# Interface mutations in a minibinder against an Aeropyrum SWIM-type domain-containing protein

Target sequence: MRDACLEYLALEPDEVLGHSGRFVRLEPGGGQGVWVYLGESRDYILVEGLYCSCPSMAGSLVKGGWGCKHLRGLKAAVSSGRFRRVSVEPGEVRQVVLEVYSTGLAVTVRRRLSAG

Starting minibinder (94 residues): MKRLSKEEQEERIERLLKSKRMSEENFEILEILAGDVGFDFREFIREVAKKKAPGNPKFSEKAERLAESIDEMSEESKIFLMLAFLEALAALNQ

Predicted structure:
Amino acid sequence: MRDACLEYLALEPDEVLGHSGRFVRLEPGGGQGVWVYLGESRDYILVEGLYCSCPSMAGSLVKGGWGCKHLRGLKAAVSSGRFRRVSVEPGEVRQVVLEVYSTGLAVTVRRRLSAG
Amino acid sequence: MKRLSKEEQEERIERLLKSKRMSEENFEILEILAGDVGFDFREFIREVAKKKAPGNPKFSEKAERLAESIDEMSEESKIFLMLAFLEALAALNQ
């Protein structure tokens, strides 16, 4: 798609990770949609086809590559429909992104998943 | 629409490039630049690669290829693509 890199189309999906239930879509999302990966110790921000905030994504770009296991997992999660959804207000996407950068956890998302 | 002077753009870019970590200020700068009609996002990506990673041809080639597609991206996608490159530059400087 126009907002997705060609390298994303070539990424091999990670079915095990994609079926883990760790991927959450923030809704309603603008554009490509913003996602959260719920990790064991750290959470990550993803934008389908484009971005993951994990260190492996940065490392891949440094080497002239593209991607990480979380993007491979997201590809599988999207294809299978195995993900959760969290409703957010317009300013909350930005808030979630900054929470992950400052604390390492998507606090707002985790709180909403606990309440439901 | 937001339109910054060239001097205002350069000042914000300089602060962004000197930053050690993502902050609310950095995100606001990205949002302002992404909404700026006169801001050339493609040139920004090229300059970041050239200035911060001059001895890394693989990174520079990747940045150039991604810059070729940026005019077709939404403002939100431009923000996250820029963030990906800033994070990669931070990793290079480790």

The site combined a hydrophobic patch (target Val34, Val47, Tyr51, Val97 and Tyr101) with a helix end and loop running from target Leu61 to Trp66. Its charged residues included target Asp3, Glu7 and Arg94. Binder helix 5 lay across the patch, helix 4 faced the loop, and helix 2 met the target helix bearing Arg94.

All structures and effects on binding were computed, and none was measured. Each design was built from, and compared with, the best one so far, called the working design. Residues below belong to the binder unless assigned to the target.

## E24K, K62E

Computed binding went down sharply with E24K and K62E. The charge reversals removed the salt bridges from Glu24 to target Arg94 and from Lys62 to target Glu7, and the binder shifted. Both probably brought like charges together. The starting sequence remained the working design.

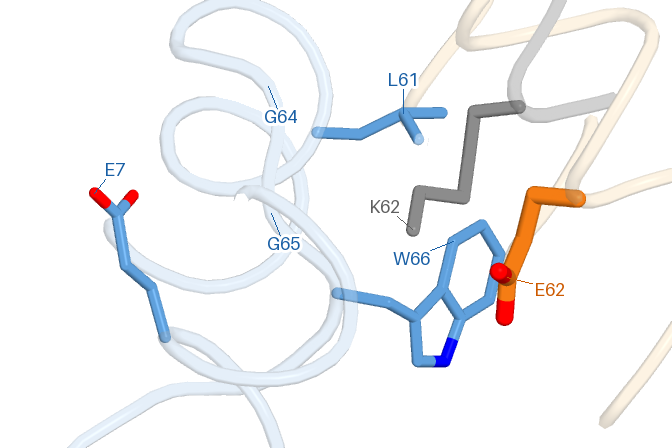
K62E near target Glu7, Leu61 and Trp66, with the old side chain gray, the new one orange and target residues blue. Here and below, any dashes link polar atoms that lie close in one sampled model; the text counts only contacts that most of the models share.

## E24A, E72Y, F80M

E24A, E72Y and F80M were expected to reduce affinity greatly and were not kept. No reliable complex was obtained. Glu72 had only grazed the target, so likelier causes were the loss of the Glu24 salt bridge or of the Phe80 ring, which had rested on target Val34, Val47, Tyr51 and Val97.

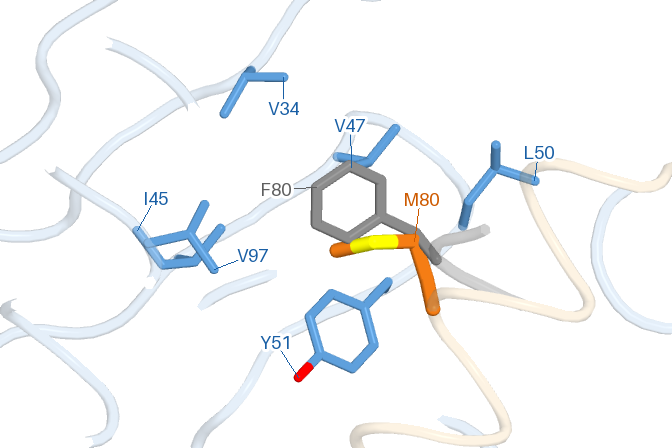
F80M among target Val34, Val47, Tyr51 and Val97.

## F59L, S69A, L83I

With F59L, S69A and L83I, computed binding went up, and this became the working design. Leu59 still touched target Leu61, Ile83 still met target Tyr51 and Tyr101, and position 69 made no lasting contact. Phe27 gained target Leu98, while Leu66 left target Trp66 and Glu87 lost its hydrogen bond to target Tyr101. These small exchanges did not explain the gain.

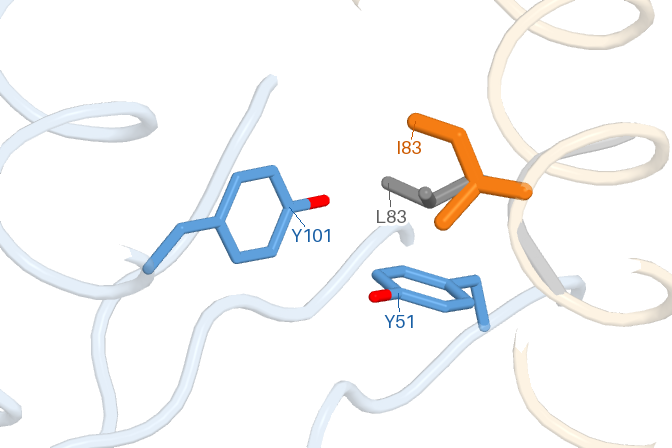
L83I beside target Tyr51 and Tyr101.

## E76D, F80L

E76D and F80L, both in helix 5, lowered computed binding steeply and were dropped. The binder could not be placed with confidence. Since Glu76 had only brushed the target, replacing the broad Phe80 ring with a smaller side chain was the more plausible cause.

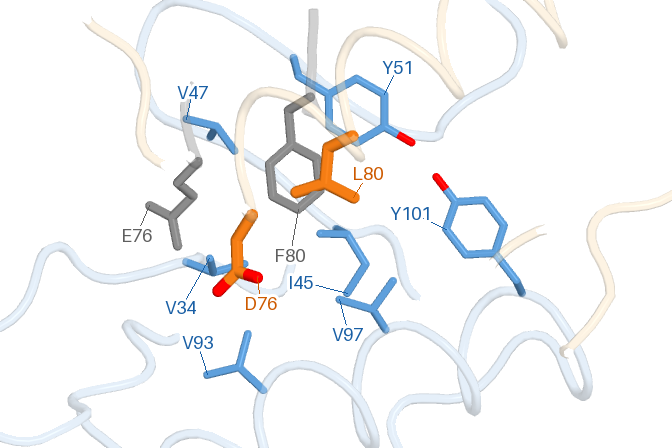
F80L and E76D with target Val34, Val47, Tyr51 and Val97.

## F27Q, L59E

A large loss of affinity was predicted for F27Q and L59E, which were discarded. No dependable binding mode emerged. Phe27 had covered target Arg94, Val97, Leu98 and Tyr101, and Leu59 had touched target Leu61. Polar replacements probably suited these largely nonpolar contacts poorly.

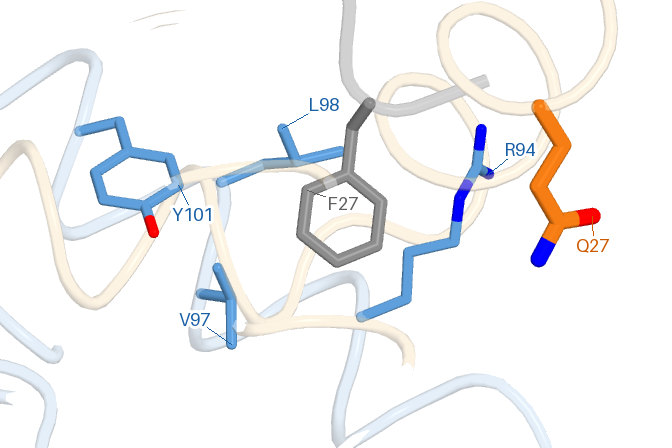
F27Q laid onto the earlier pose, with target Arg94, Val97, Leu98 and Tyr101.

## S77Q, F80L, A84G

Computed binding fell far below that of the working design with S77Q, F80L and A84G, and none was retained. Gln77 lay against target Val47, giving up the serine's hydrogen bond to target Asp3, which also lost Met73 and Ser74. Leu80 still reached the hydrophobic patch, but Gly84 lacked the methyl group that had rested on target Tyr51. Glycine may also have loosened helix 5.

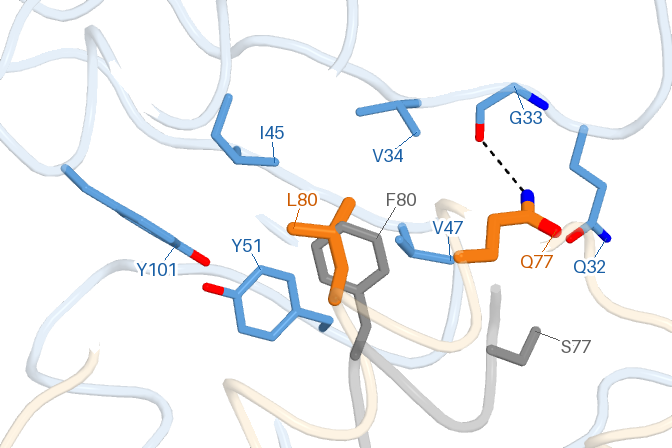
F80L and S77Q with target Val34, Ile45, Val47 and Tyr51.

## L66M, S77Q, F80L

Combining L66M with S77Q and F80L was expected to reduce affinity severely, so the working design stood. Met66 reached target Trp66, but Met73, Ser74 and position 77 again parted from target Asp3. The recurrence suggested that the two helix 5 mutations together disturbed this polar anchor.

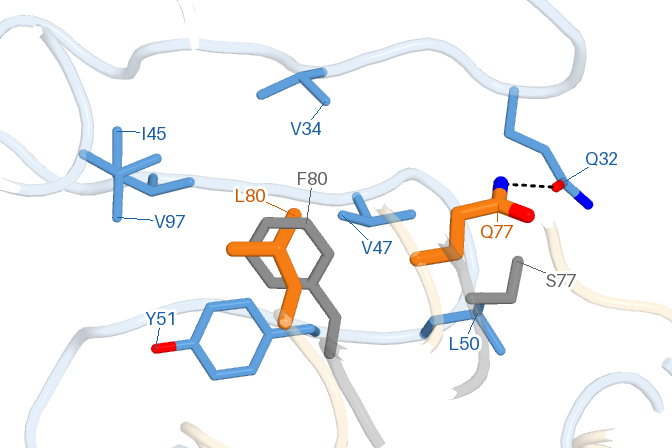
F80L and S77Q with target Val47, Leu50, Tyr51 and Val97.

## S74Y, E87M, A88V

S74Y, E87M and A88V sent computed binding sharply down and were set aside. The modelled complex was too uncertain to interpret. Previously, Ser74 had hydrogen-bonded to target Asp3 and Glu87 to target Tyr51, while Ala88 sat against target Leu61. Lost polar bonds or added bulk could each have contributed.

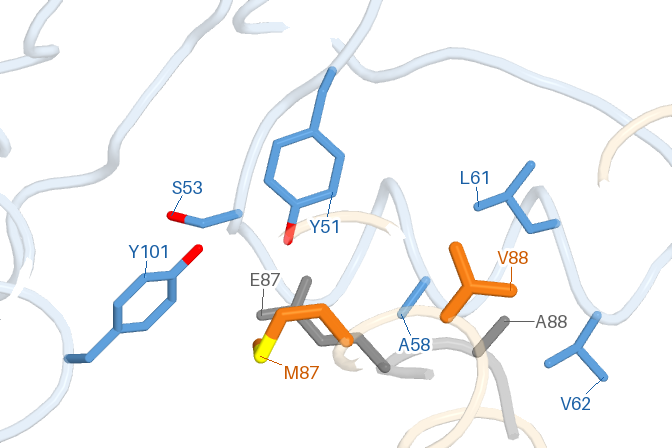
E87M and A88V near target Tyr51, Leu61 and Tyr101.

## L66E, L81F

Predicted affinity was much lower with L66E and L81F, and neither was carried forward. No trustworthy placement was found. Both leucines had lain at the edge of contact with target Cys5, where a carboxylate may have been poorly solvated or a rigid ring too large.

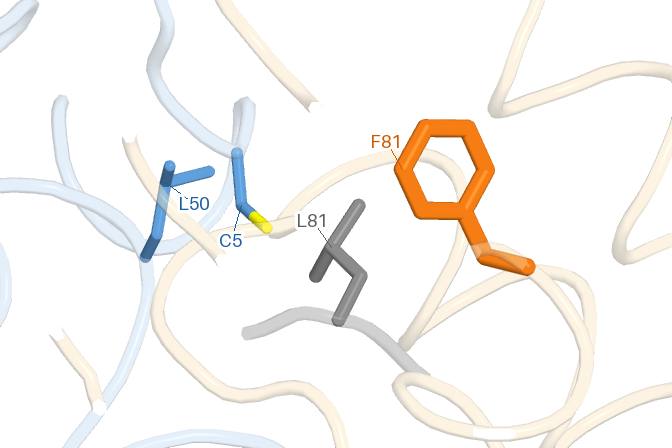
L81F laid onto the earlier pose, with target Cys5 and Leu50.

## K62N, L66M

K62N and L66M were expected to enhance affinity, and both entered the working design. Lys62 had formed a salt bridge with target Glu7. Asn62 instead hydrogen-bonded to the backbone of target Leu61 and Gly65 and nestled against target Gly64 and Trp66. A short amide can both donate and accept hydrogen bonds, which suits the exposed backbone of a glycine-rich loop.

Met66 met target Leu61 and Trp66, where Leu66 had made little contact, and Arg65 gained a bond to the backbone of target Gly64. These gains apparently outweighed losses that included the Glu28 salt bridge to target Arg94 and the Asn56 bond to target Val62. Neither mutation was tested alone.

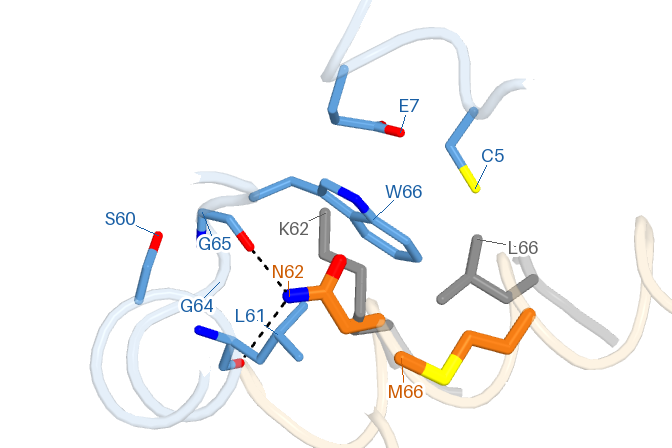
K62N and L66M with target Glu7, Leu61, Gly64, Gly65 and Trp66.

## L59I, E87N

Against the new working design, L59I and E87N greatly lowered computed binding and were rejected. Ile59 preserved the leucine's contact with target Val62. The shorter Asn87 touched target Tyr101 but lost both the hydrogen bond and the packing with target Tyr51, suggesting that reach mattered here.

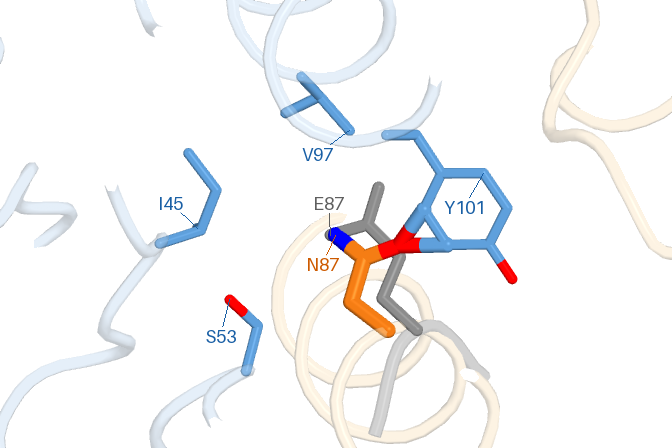
E87N near target Val97 and Tyr101, with the old binder laid onto the new pose.

## N56S, L92A

N56S and L92A were predicted to weaken binding considerably and were not adopted. Ser56 lost a marginal contact with target Val62, whereas Ala92 still touched that residue. The binder shifted, separating Asn62 from target Trp66 and Met66 from target Leu61. The larger Leu92 may have helped set its orientation.

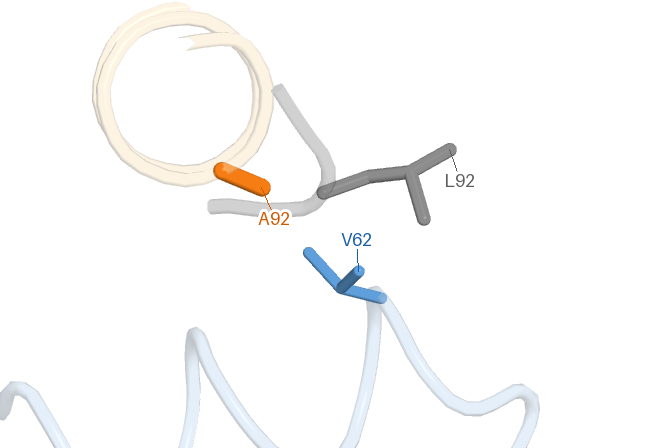
L92A beside target Val62.

## E31D, F80L, A91R

Computed binding dropped steeply with E31D, F80L and A91R, leaving the working design unchanged. Asp31 kept the salt bridge to target Arg94, and Arg91 added a hydrogen bond to the backbone of target Pro55. However, Leu80 lost target Val34, Val47 and Val97, and Glu24 lost its salt bridge. The new contacts apparently could not compensate.

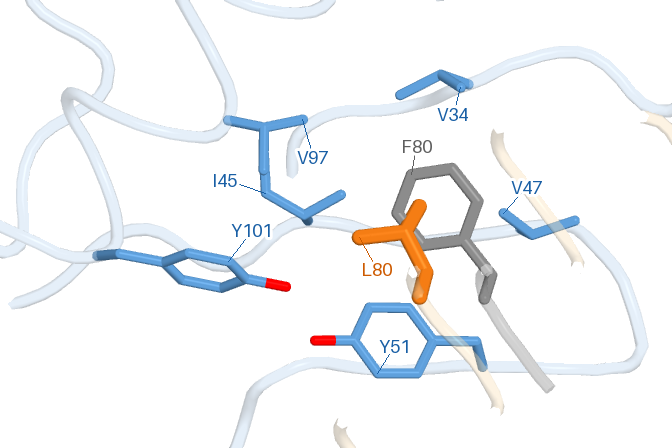
F80L among target Val34, Ile45, Val47, Tyr51 and Val97.

## E31Y, A91V

E31Y and A91V were expected to reduce affinity and were not kept. Val91 made fuller contact with target Val62 than alanine had, but Tyr31 found no steady partner, and target Arg94 lost its salt bridges to both Glu31 and Glu24. That charge pairing was probably worth more than the added packing.

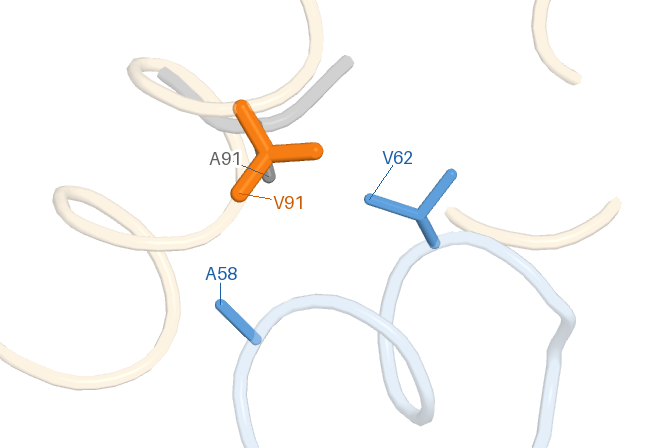
A91V beside target Ala58 and Val62.

## S23M, L59W

A large fall in computed binding followed S23M and L59W, which were discarded. The binder's position could not be established. Ser23 had scarcely reached target Leu98, while Leu59 had rested on target Val62, where a bulky indole may not have fitted.

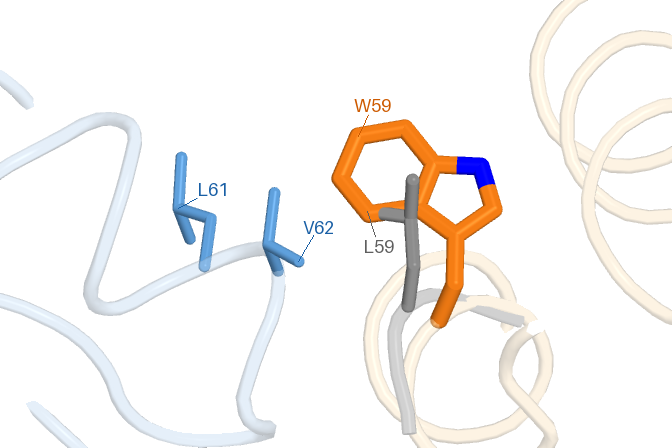
L59W laid onto the earlier pose, with target Leu61 and Val62.

## M22I, N56L, A91G

M22I, N56L and A91G strongly reduced predicted affinity and were dropped. Ile22 still met target Tyr101, and positions 56 and 91 lost only glancing contacts. The binder nevertheless moved, breaking the Glu24 salt bridge to target Arg94. Contacts at the mutated positions did not account for so large an effect.

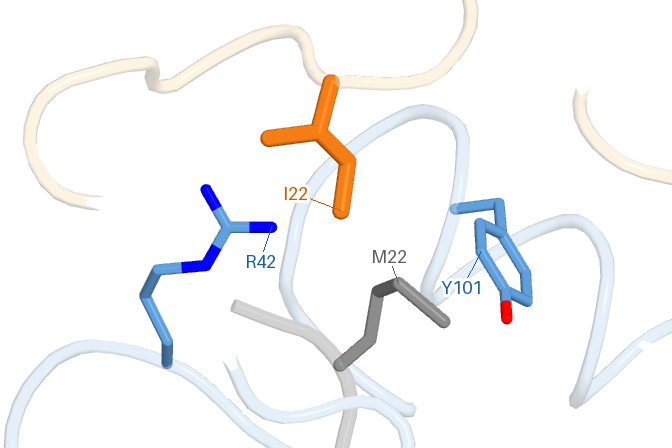
M22I near target Arg42 and Tyr101, with the old binder laid onto the new pose.

## F27L, E76D, F80L

Computed binding went far down with F27L, E76D and F80L, and the working design was retained. Neither leucine reached target Val97, which both rings had covered, and Leu80 also lost target Val34. Asp76 lacked the glutamate's hydrogen bond to the backbone of target Gln32. All three replacements seemed too small for these contacts.

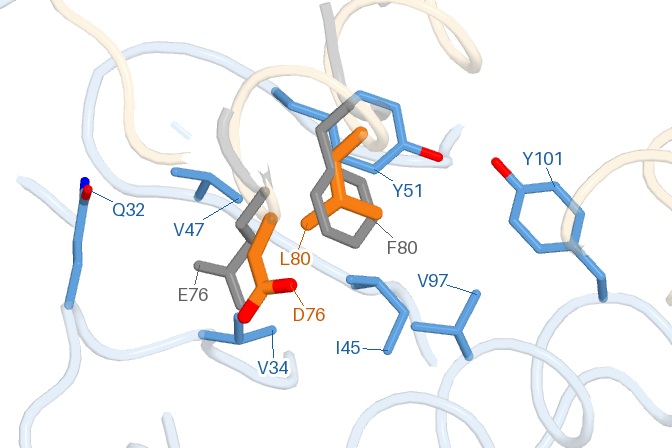
F80L and E76D with target Gln32, Val34, Tyr51 and Val97.

## K58F, M66F

K58F and M66F were expected to reduce affinity substantially and were set aside. Phe58 kept target Lys63 but lost target Gly64, and Phe66 kept target Trp66 while trading target Leu61 for Cys5. Rigid rings may have followed this loop less well than flexible side chains.

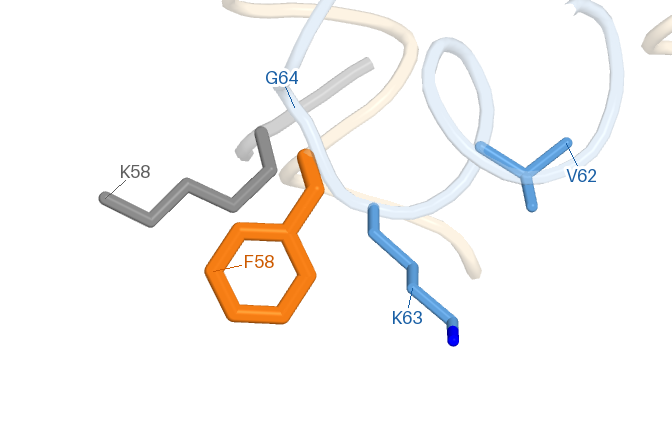
K58F beside target Val62, Lys63 and Gly64.

## E24N, N62D, R65V

With E24N, N62D and R65V, computed binding went down sharply, and the mutations were rejected. Asn24 replaced the salt bridge to target Arg94 with a hydrogen bond. Asp62 and Val65 made no lasting contacts, forfeiting the bonds to the target loop and target Glu7, and the binder shifted. Aspartate lacks asparagine's amide donor and may also have been repelled by target Glu7.

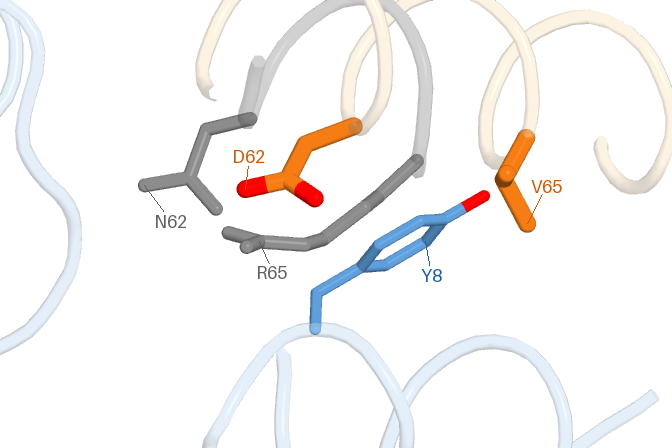
N62D and R65V near target Tyr8, with the old binder laid onto the new pose.

## Combined mutations: F59L, K62N, L66M, S69A, L83I

The best design carried F59L, S69A and L83I together with K62N and L66M. Its computed binding was far above that of the starting design, and its interface was predicted with confidence.

Final sequence: MKRLSKEEQEERIERLLKSKRMSEENFEILEILAGDVGFDFREFIREVAKKKAPGNPKLSENAERMAEAIDEMSEESKIFLMIAFLEALAALNQ

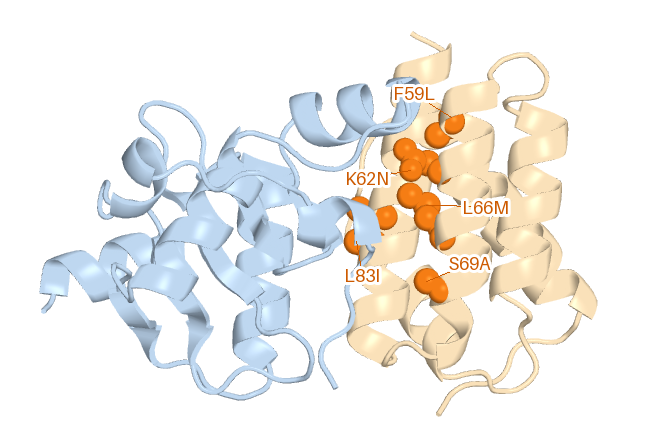
The final complex, with the target pale blue, the binder pale orange and side chains that differ from the start as orange spheres.

## What the predictions favored

Because mutations always came in groups, preferences at single positions were inferred. On the hydrophobic patch, the predictions favored aromatic rings at binder positions 27 and 80, with Ile83 and Ala84 against target Tyr51 and Glu87 long enough to hydrogen-bond to it. Every design that replaced Phe80 had much lower computed binding.

Around target Leu61 to Trp66, they favored a neutral amide at position 62 to bond with the backbone, a flexible methionine at 66, and leucines at 59 and 92. The target's charges were best met by Glu24 and Glu31 at target Arg94, Arg65 at target Glu7, and small hydroxyl side chains at 74 and 77 beside target Asp3.

The predictions disfavored designs that placed acidic residues at 59, 62 or 66, put tryptophan at 59 or phenylalanines at 58 and 66, shrank the rings at 27 and 80, or replaced the acids at 24 and 31 with neutral or basic residues.